# Varying a minibinder against 2-hydroxychromene-2-carboxylate isomerase

The target is bacterial 2-hydroxychromene-2-carboxylate isomerase.

Target sequence: MQTVDFYFDYSSTNSYFAAFMLPEICARHDAHVRWLPLHLAALFRGTGFDVMAMTPRKARYLWRDHARYAEFTGLPFRKPSRFPIKTAQALRATLAIPVLSDATMSLTDVSSLRHETDIQRFAQAVFRAYWERDEDIARPEVIAKVARESGFDGERLIKLADSPMARDALASVTEMATDRGVFGAPTFFVGDEMFWGKDRLDFVERLLERGQE

Starting binder: PSAKELAEELIEEVNSVNDEEFAKRAASYVKALSVIFNKLDKKAESDEDKDILDDLYDALFVFAVKFMENGDDPDAHESFKKLAQRFLKLAKR

Predicted structure:
């Protein structure tokens, strides 16, 4: 069974779209999604100014294009009133989901495929809270509420997300992404093949098809 | 120069300009804070300082993205002053 690594940040619009497209592609091809929270701010630490290349003119185009894409796909979408937003706590909470579900899991193993269904359910709920309902996912009480709505112990999840070990875990995933050449979100890997952007999912699907032959 | 010296110089410069001048120079000011961040990050040893640095970097990132998308945000100048003071506070530790 093949695995697609999915690096995402909740602040990334294209990660929102990919979060609902990639699982369906993987299901069609009997593949797993490995959900890998990526802290974009930390990825750009040190040279942080790649985001400074954005201009108001380009931003206006991209927001219109996002709306166009959402319209054609039918995915609920609105530009959040708080954009960008701090996502580190929500990303750490995502890494902690397996620990809630399984006493044998540790935050030190950030690349496990165990509990990907629980991770997907939580991650999709956080994406909807932000991009569909315009909720403030930078606030721990909102993250905890989303977790409870998704069937998890929200208060325990936040305690785990605030732990030093969760901070180290998110830093580790982000550092590993940097070492693999990741420069943005969403990024997908099928084996060693890297694809950046939700509009590359056709190539991801083709590669999964080839791996089934 | 030290992170403290750089932060003090940056704050003096940012305090000396009006909102219009700030908007024109904001990219350079964000870059200056990134340099200060890198110096502080290299020196950080305690978990407390590392947590503060994570929060400061998130705030810098949020400021930079918001400013680059909305170049005429009237609150940007004051928001940046507050952020720079937080960097200076850490640099004095």
């Amino acid at each position: 069974m093949q695995t697609v690594d999915f690096y995402f940040d909740y602040s990334s619009t294209n990660s929102y779209f990919a979060a609902f497209m990639l699982p369906e592609i993987c299901a069609r091809h009997d593949a797993h999604v490995r959900w890998l929270p990526l802290h974009l701010a930390a990825l750009f630490r040190g040279t942080g100014f790649d985001v400074m290349a954005m201009t108001p003119r380009k931003a206006r185009y991209l927001w219109r294009d996002h709306a166009r894409y959402a319209e054609f796909t039918g995915l609920p979408f609105r530009k959040p009133s708080r954009f960008p937003i701090k996502t580190a706590q929500a990303l750490r909470a995502t890494l902690a989901i397996p620990v809630l579900s399984d006493a044998t899991m540790s935050l030190t193993d950030v690349s496990s495929l165990r509990h990907e269904t629980d991770i997907q359910r939580f991650a999709q709920a956080v994406f909807r809270a932000y991009w569909e309902r315009d909720e403030d996912i930078a606030r721990p009480e909102v993250i905890a509420k989303v977790a409870r709505e998704s069937g998890f112990d929200g208060e325990r999840l936040i305690k785990l997300a605030d732990s030093p070990m969760a901070r180290d875990a998110l830093a580790s995933v982000t550092e590993m992404a940097t070492d693999r050449g990741v420069f943005g979100a969403p990024t997908f890997f099928v084996g060693d093949e890297m694809f950046w952007g939700k509009d590359r999912l056709d190539f991801v699907e083709r590669l999964l098809e080839r791996g089934q032959e | 120069p030290s992170a403290k010296e750089l932060a003090e110089e940056l704050i003096e410069e940012v305090n000396s300009v009006n909102d219009e001048e700030f908007a024109k120079r904001a990219a350079s000011y964000v870059k200056a804070l990134s340099v200060i961040f890198n110096k502080l990050d290299k020196k950080a040893e305690s978990d407390e300082d590392k947590d503060i640095l994570d929060d400061l970097y998130d705030a810098l990132f949020v400021f930079a993205v918001k400013f680059m998308e909305n170049g005429d945000d009237p609150d940007a100048h004051e928001s940046f002053k507050k952020l720079a003071q937080r960097f200076l506070k850490l640099a004095k530790r």

None of these binders has been made or assayed; all structures and binding effects are predictions.

## 1. Position 30 in helix 2

With the starting binder as the reference, what does p.Val30Ser do?

Computed binding goes down. A branched hydrophobic side chain becomes a small polar one, but neither design has a reliable placement on the target, so contacts cannot explain the drop.

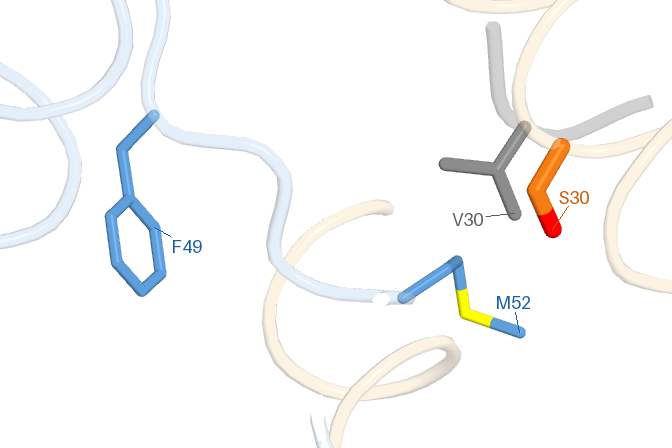
The p.Val30Ser change, old side chain gray and new one orange, with target Phe49 and Met52 in blue. In every panel, a dashed line is a polar contact in that particular model; the text counts only contacts that most of the models share.

## 2. Methionine at position 30

How does p.Val30Met compare with the reference?

It also lowers computed binding. Methionine is hydrophobic like valine, but longer and more flexible. Valine's compact shape may matter, though the pose is too uncertain to say.

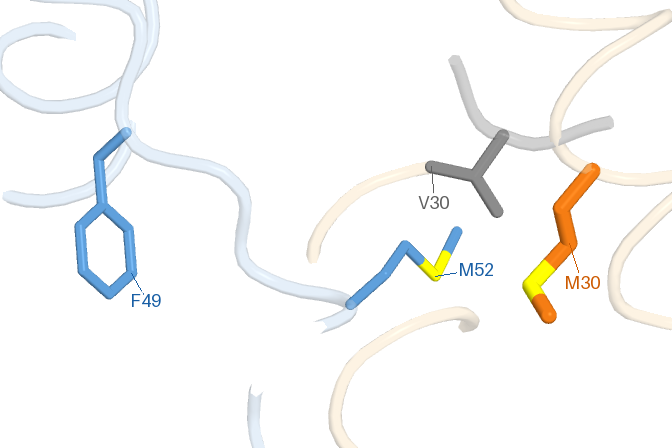
The p.Val30Met change with target Phe49 and Met52.

## 3. Position 69 in helix 3

What follows from p.Glu69Phe, which trades an acid for an aromatic ring?

Computed binding stays about level, and the change is not kept. Neither design docks reliably enough for a comparison of contacts.

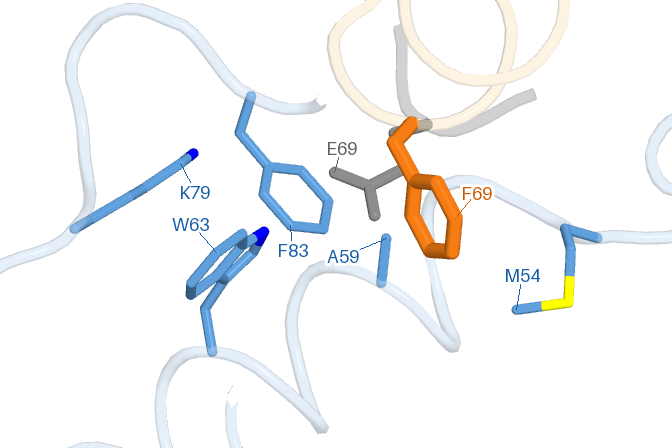
The p.Glu69Phe change with target Met54, Ala59, Trp63, Lys79 and Phe83.

## 4. Position 61 in helix 3

Which way does p.Phe61Arg move computed binding?

It moves down. A positive charge replaces a hydrophobic ring, but without a dependable pose the loss cannot be traced to any contact.

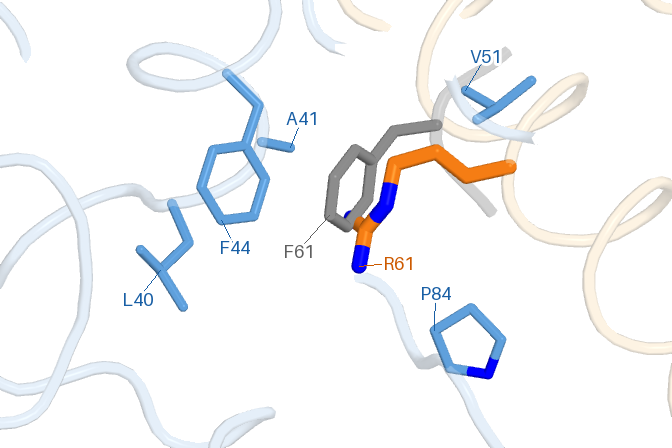
The p.Phe61Arg change with target Leu40, Ala41, Phe44, Val51 and Pro84.

## 5. Positions 58 and 61

What happens when helix 3 carries p.Asp58Ser/p.Phe61Tyr?

Computed binding falls. The candidate removes a negative charge and adds a hydroxyl to the ring. Its placement is unresolved, and neither change can be blamed alone.

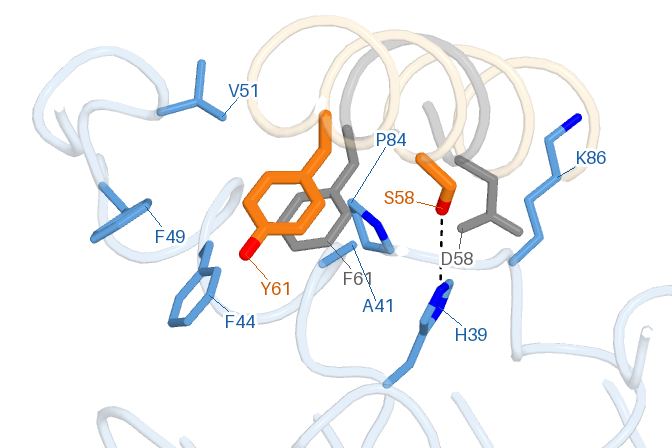
The p.Asp58Ser/p.Phe61Tyr changes among target residues including His39, Phe44, Pro84 and Lys86.

## 6. Arginine at position 58

How does the charge reversal p.Asp58Arg fare?

Computed binding goes down, with no trustworthy contacts to say why. The starting binder remains the reference.

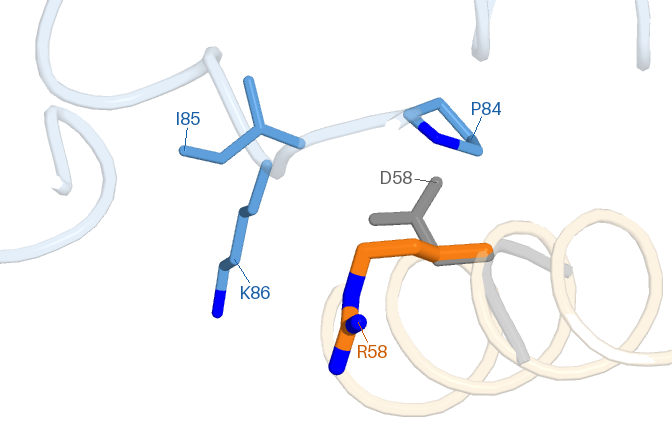
The p.Asp58Arg change with target Pro84, Ile85 and Lys86, the old binder overlaid on the new pose.

## 7. Position 59 in helix 3

What is the effect of adding a hydroxyl through p.Ala59Ser?

Computed binding rises sharply, and this candidate becomes the reference. The binder now has a well-defined pose, in which its Ser59 hydrogen-bonds to target Lys86. Alanine's methyl group cannot accept such a bond, so the hydroxyl plausibly helps anchor the helix against this target loop while adding little bulk.

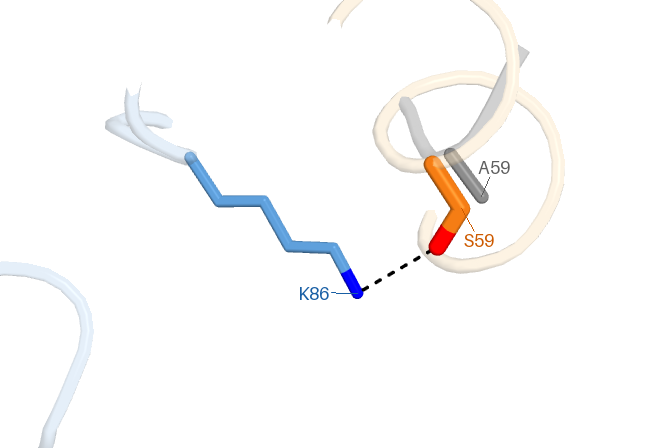
The p.Ala59Ser change with target Lys86.

## 8. Leucine at position 61

With binder Ser59 in place, what does p.Phe61Leu do?

It sends computed binding far down. Binder Phe61 rests against target Ala41, Phe44 and Val51, whereas leucine reaches only Ala41 and Val51. The broad ring probably fills this hydrophobic patch better.

Elsewhere, binder Asp47 loses its contact with target Pro164 and its salt bridge to target Arg167. Binder Asp54 gains a salt bridge to target Arg45, and the charge of binder Lys50 no longer sits near Arg167, but these apparently do not compensate.

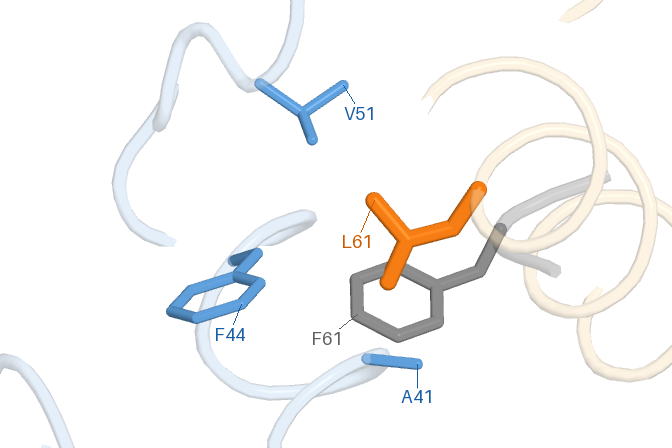
The p.Phe61Leu change with target Ala41, Phe44 and Val51.

## 9. Position 62 in helix 3

How does the design respond to p.Val62Trp?

Computed binding drops steeply. Binder Val62 nestles against target Pro84 and Ile85, while the tryptophan candidate has no reliable pose. The indole is likely too large for the space beside this loop.

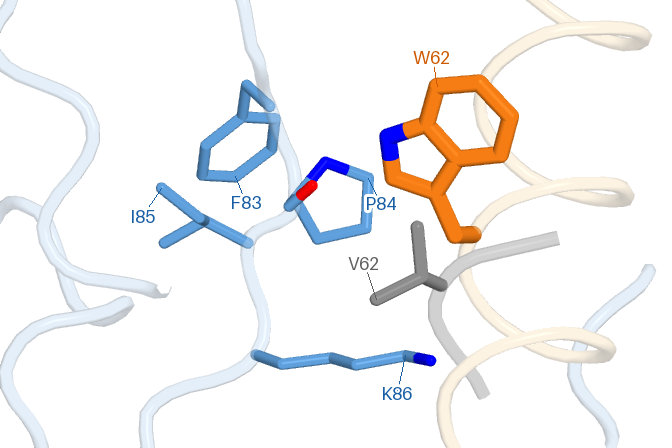
The p.Val62Trp change with target Phe83, Pro84, Ile85 and Lys86.

## 10. Positions 34 and 54

What comes of p.Ser34Val/p.Asp54Glu, in helices 2 and 3 respectively?

Computed binding goes up, and both changes enter the reference. Binder Ser34 has no consistent partner, but valine offers a nonpolar surface to target Phe49. Binder Asp54 lies against target Arg167, whereas the longer glutamate forms a salt bridge with target Arg92. Either change or both could account for the gain, which comes even though binder Val65 loses touch with target Val51.

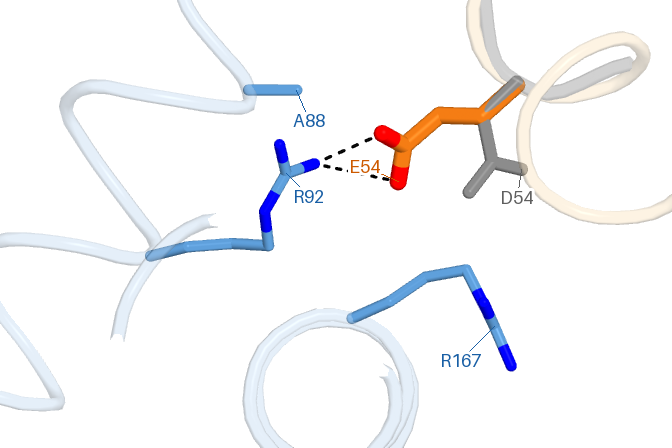
The p.Asp54Glu change with target Ala88, Arg92 and Arg167.

## 11. Position 50 in helix 3

Where does p.Lys50Tyr leave computed binding?

It ends up below the reference. Binder Lys50 lies along target Arg167, bringing two positive charges close. Tyrosine keeps the contact without the charge, and binder Glu54 gains a contact with target Ala88. Both look helpful, so the contacts do not explain the decline.

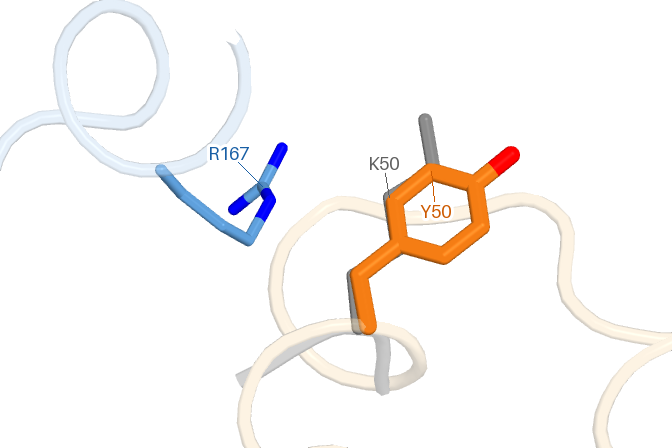
The p.Lys50Tyr change with target Arg167.

## 12. Positions 58 and 59

What does p.Asp58Leu/p.Ser59Trp do?

Computed binding plunges, and the pose becomes uncertain. In the reference, binder Asp58 hydrogen-bonds to target His39 and touches target Lys86, to which binder Ser59 is hydrogen-bonded. Neither replacement has a side-chain oxygen to accept these bonds, and tryptophan may also crowd the site. This candidate cannot separate the two changes.

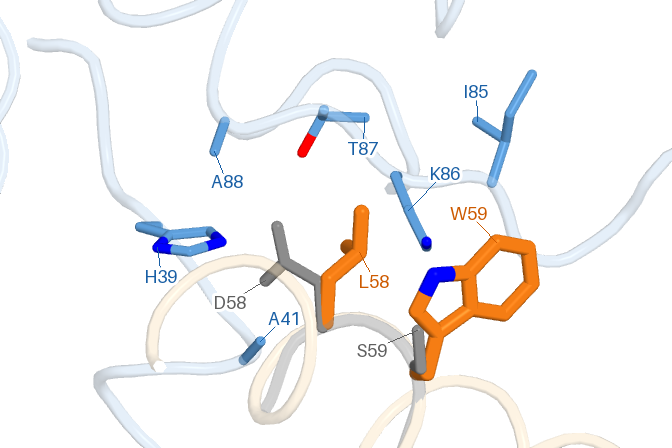
The p.Asp58Leu/p.Ser59Trp candidate overlaid on the earlier pose, with target residues including His39 and Lys86.

## 13. Leucine at position 58

How does p.Asp58Leu fare alone?

Computed binding again goes far down. Leucine still touches target Lys86 but gives up the hydrogen bond to target His39, and the binder shifts. Binder Glu54 now bonds to His39, while binder Phe61 and Met68 meet target Pro84 and Pro56, respectively. Binder Asp47 parts from target Pro164, and binder Lys50 from target Arg167.

Since arginine also fares worse here, as does serine in a paired change, aspartate's short, acidic side chain seems important for seating the helix.

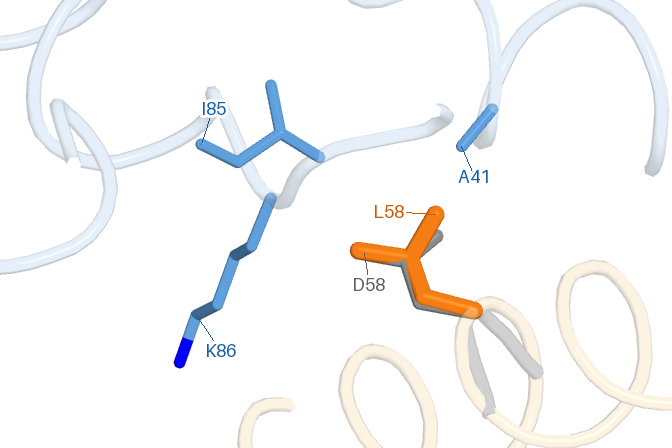
The p.Asp58Leu change with target Ala41, Ile85 and Lys86, the old binder overlaid on the new pose.

## 14. Position 57 in helix 3

What results from p.Tyr57Asp?

A large rise in computed binding makes this candidate the reference. Binder Tyr57 leans on target Ala41, Arg45 and Phe49. Aspartate fits against target Ala41 and Ala42 and forms a salt bridge with Arg45, suggesting that pairing this charge is worth more than the ring's surface.

Target Arg45 also gains a contact with binder Val34 and a hydrogen bond with binder Asn38. Farther away, a backbone hydrogen bond links binder Asp47 and target Arg167.

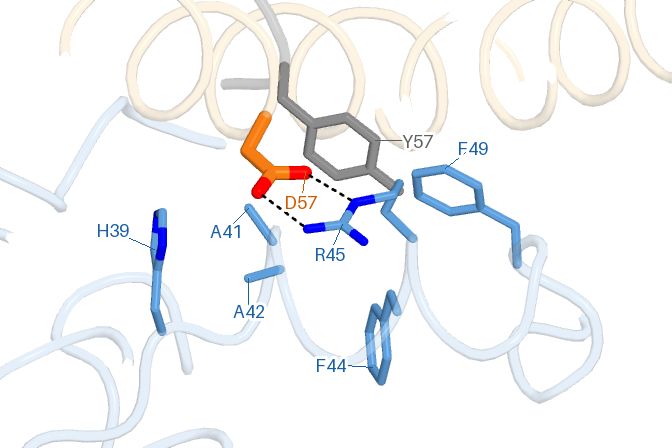
The p.Tyr57Asp change among target residues including Ala41, Ala42, Arg45 and Phe49.

## 15. Positions 51 and 62

What is the effect of p.Asp51Gln/p.Val62Asn, both in helix 3?

Computed binding declines, so neither change is kept. Binder Asp51 forms salt bridges with target Arg92 and Arg167, which neutral glutamine only grazes. Binder Asn62 retains valine's contacts with target Pro84 and Ile85 but sets a polar amide against nonpolar side chains. Binder Phe61 also loses contact with Pro84. The lost charge, the added polarity or both may be responsible.

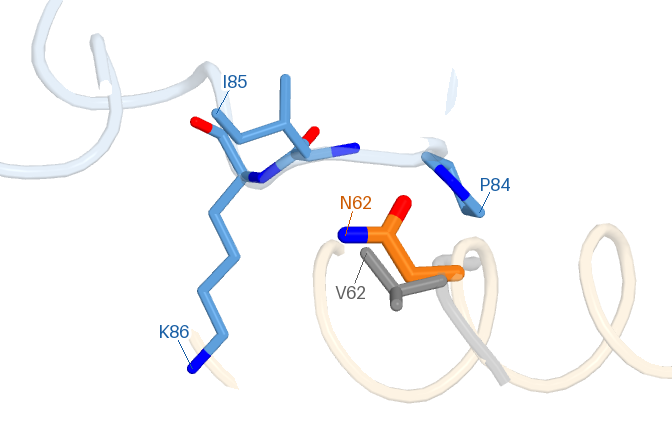
The p.Val62Asn change with target Pro84, Ile85 and Lys86.

## What the target wants from a binder

The best design is candidate 14, which carries p.Ser34Val/p.Asp54Glu/p.Tyr57Asp/p.Ala59Ser. Its computed binding is far above that of the start, and its interface is predicted with confidence.

Final binder: PSAKELAEELIEEVNSVNDEEFAKRAASYVKALVVIFNKLDKKAESDEDKDILEDLDDSLFVFAVKFMENGDDPDAHESFKKLAQRFLKLAKR

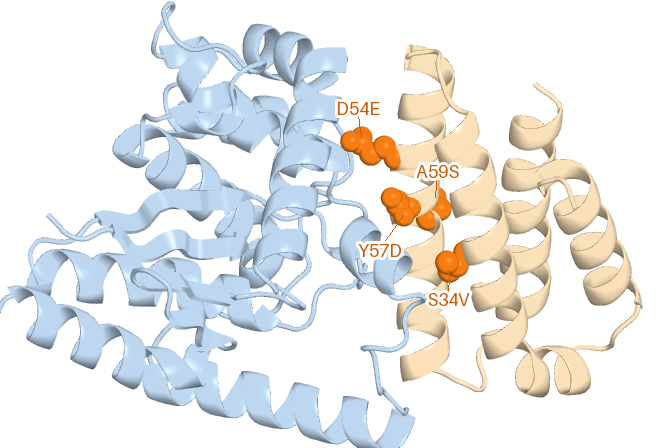
The final complex, target pale blue and binder pale orange, with side chains that differ from the start as orange spheres.

The predictions favor an acidic helix 3 facing the target's positive charges. Binder Asp47 pairs with target Arg167, Asp51 with target Arg92 and Arg167, Glu54 with target Arg92, Asp55 with target Lys86, and Asp57 with target Arg45. Beside them, compact hydrogen-bonding side chains are preferred: binder Asp58 for target His39 and the backbone of Thr87 and Ala88, and binder Ser59 for target Lys86.

Hydrophobic packing supplies much of the remaining modelled interface. Binder Phe61 presents its ring to target Ala41, Phe44 and Pro84. Binder Val62 gives target Pro84 and Ile85 a small nonpolar partner, and Val30 and Val34 of binder helix 2 cover target Phe49.

The predictions argue against replacing binder Asp58 or Phe61, putting a bulky ring at position 62, or using serine or methionine at 30 or tyrosine at 50 or 57. They also disfavor neutralizing position 51 together with making 62 polar.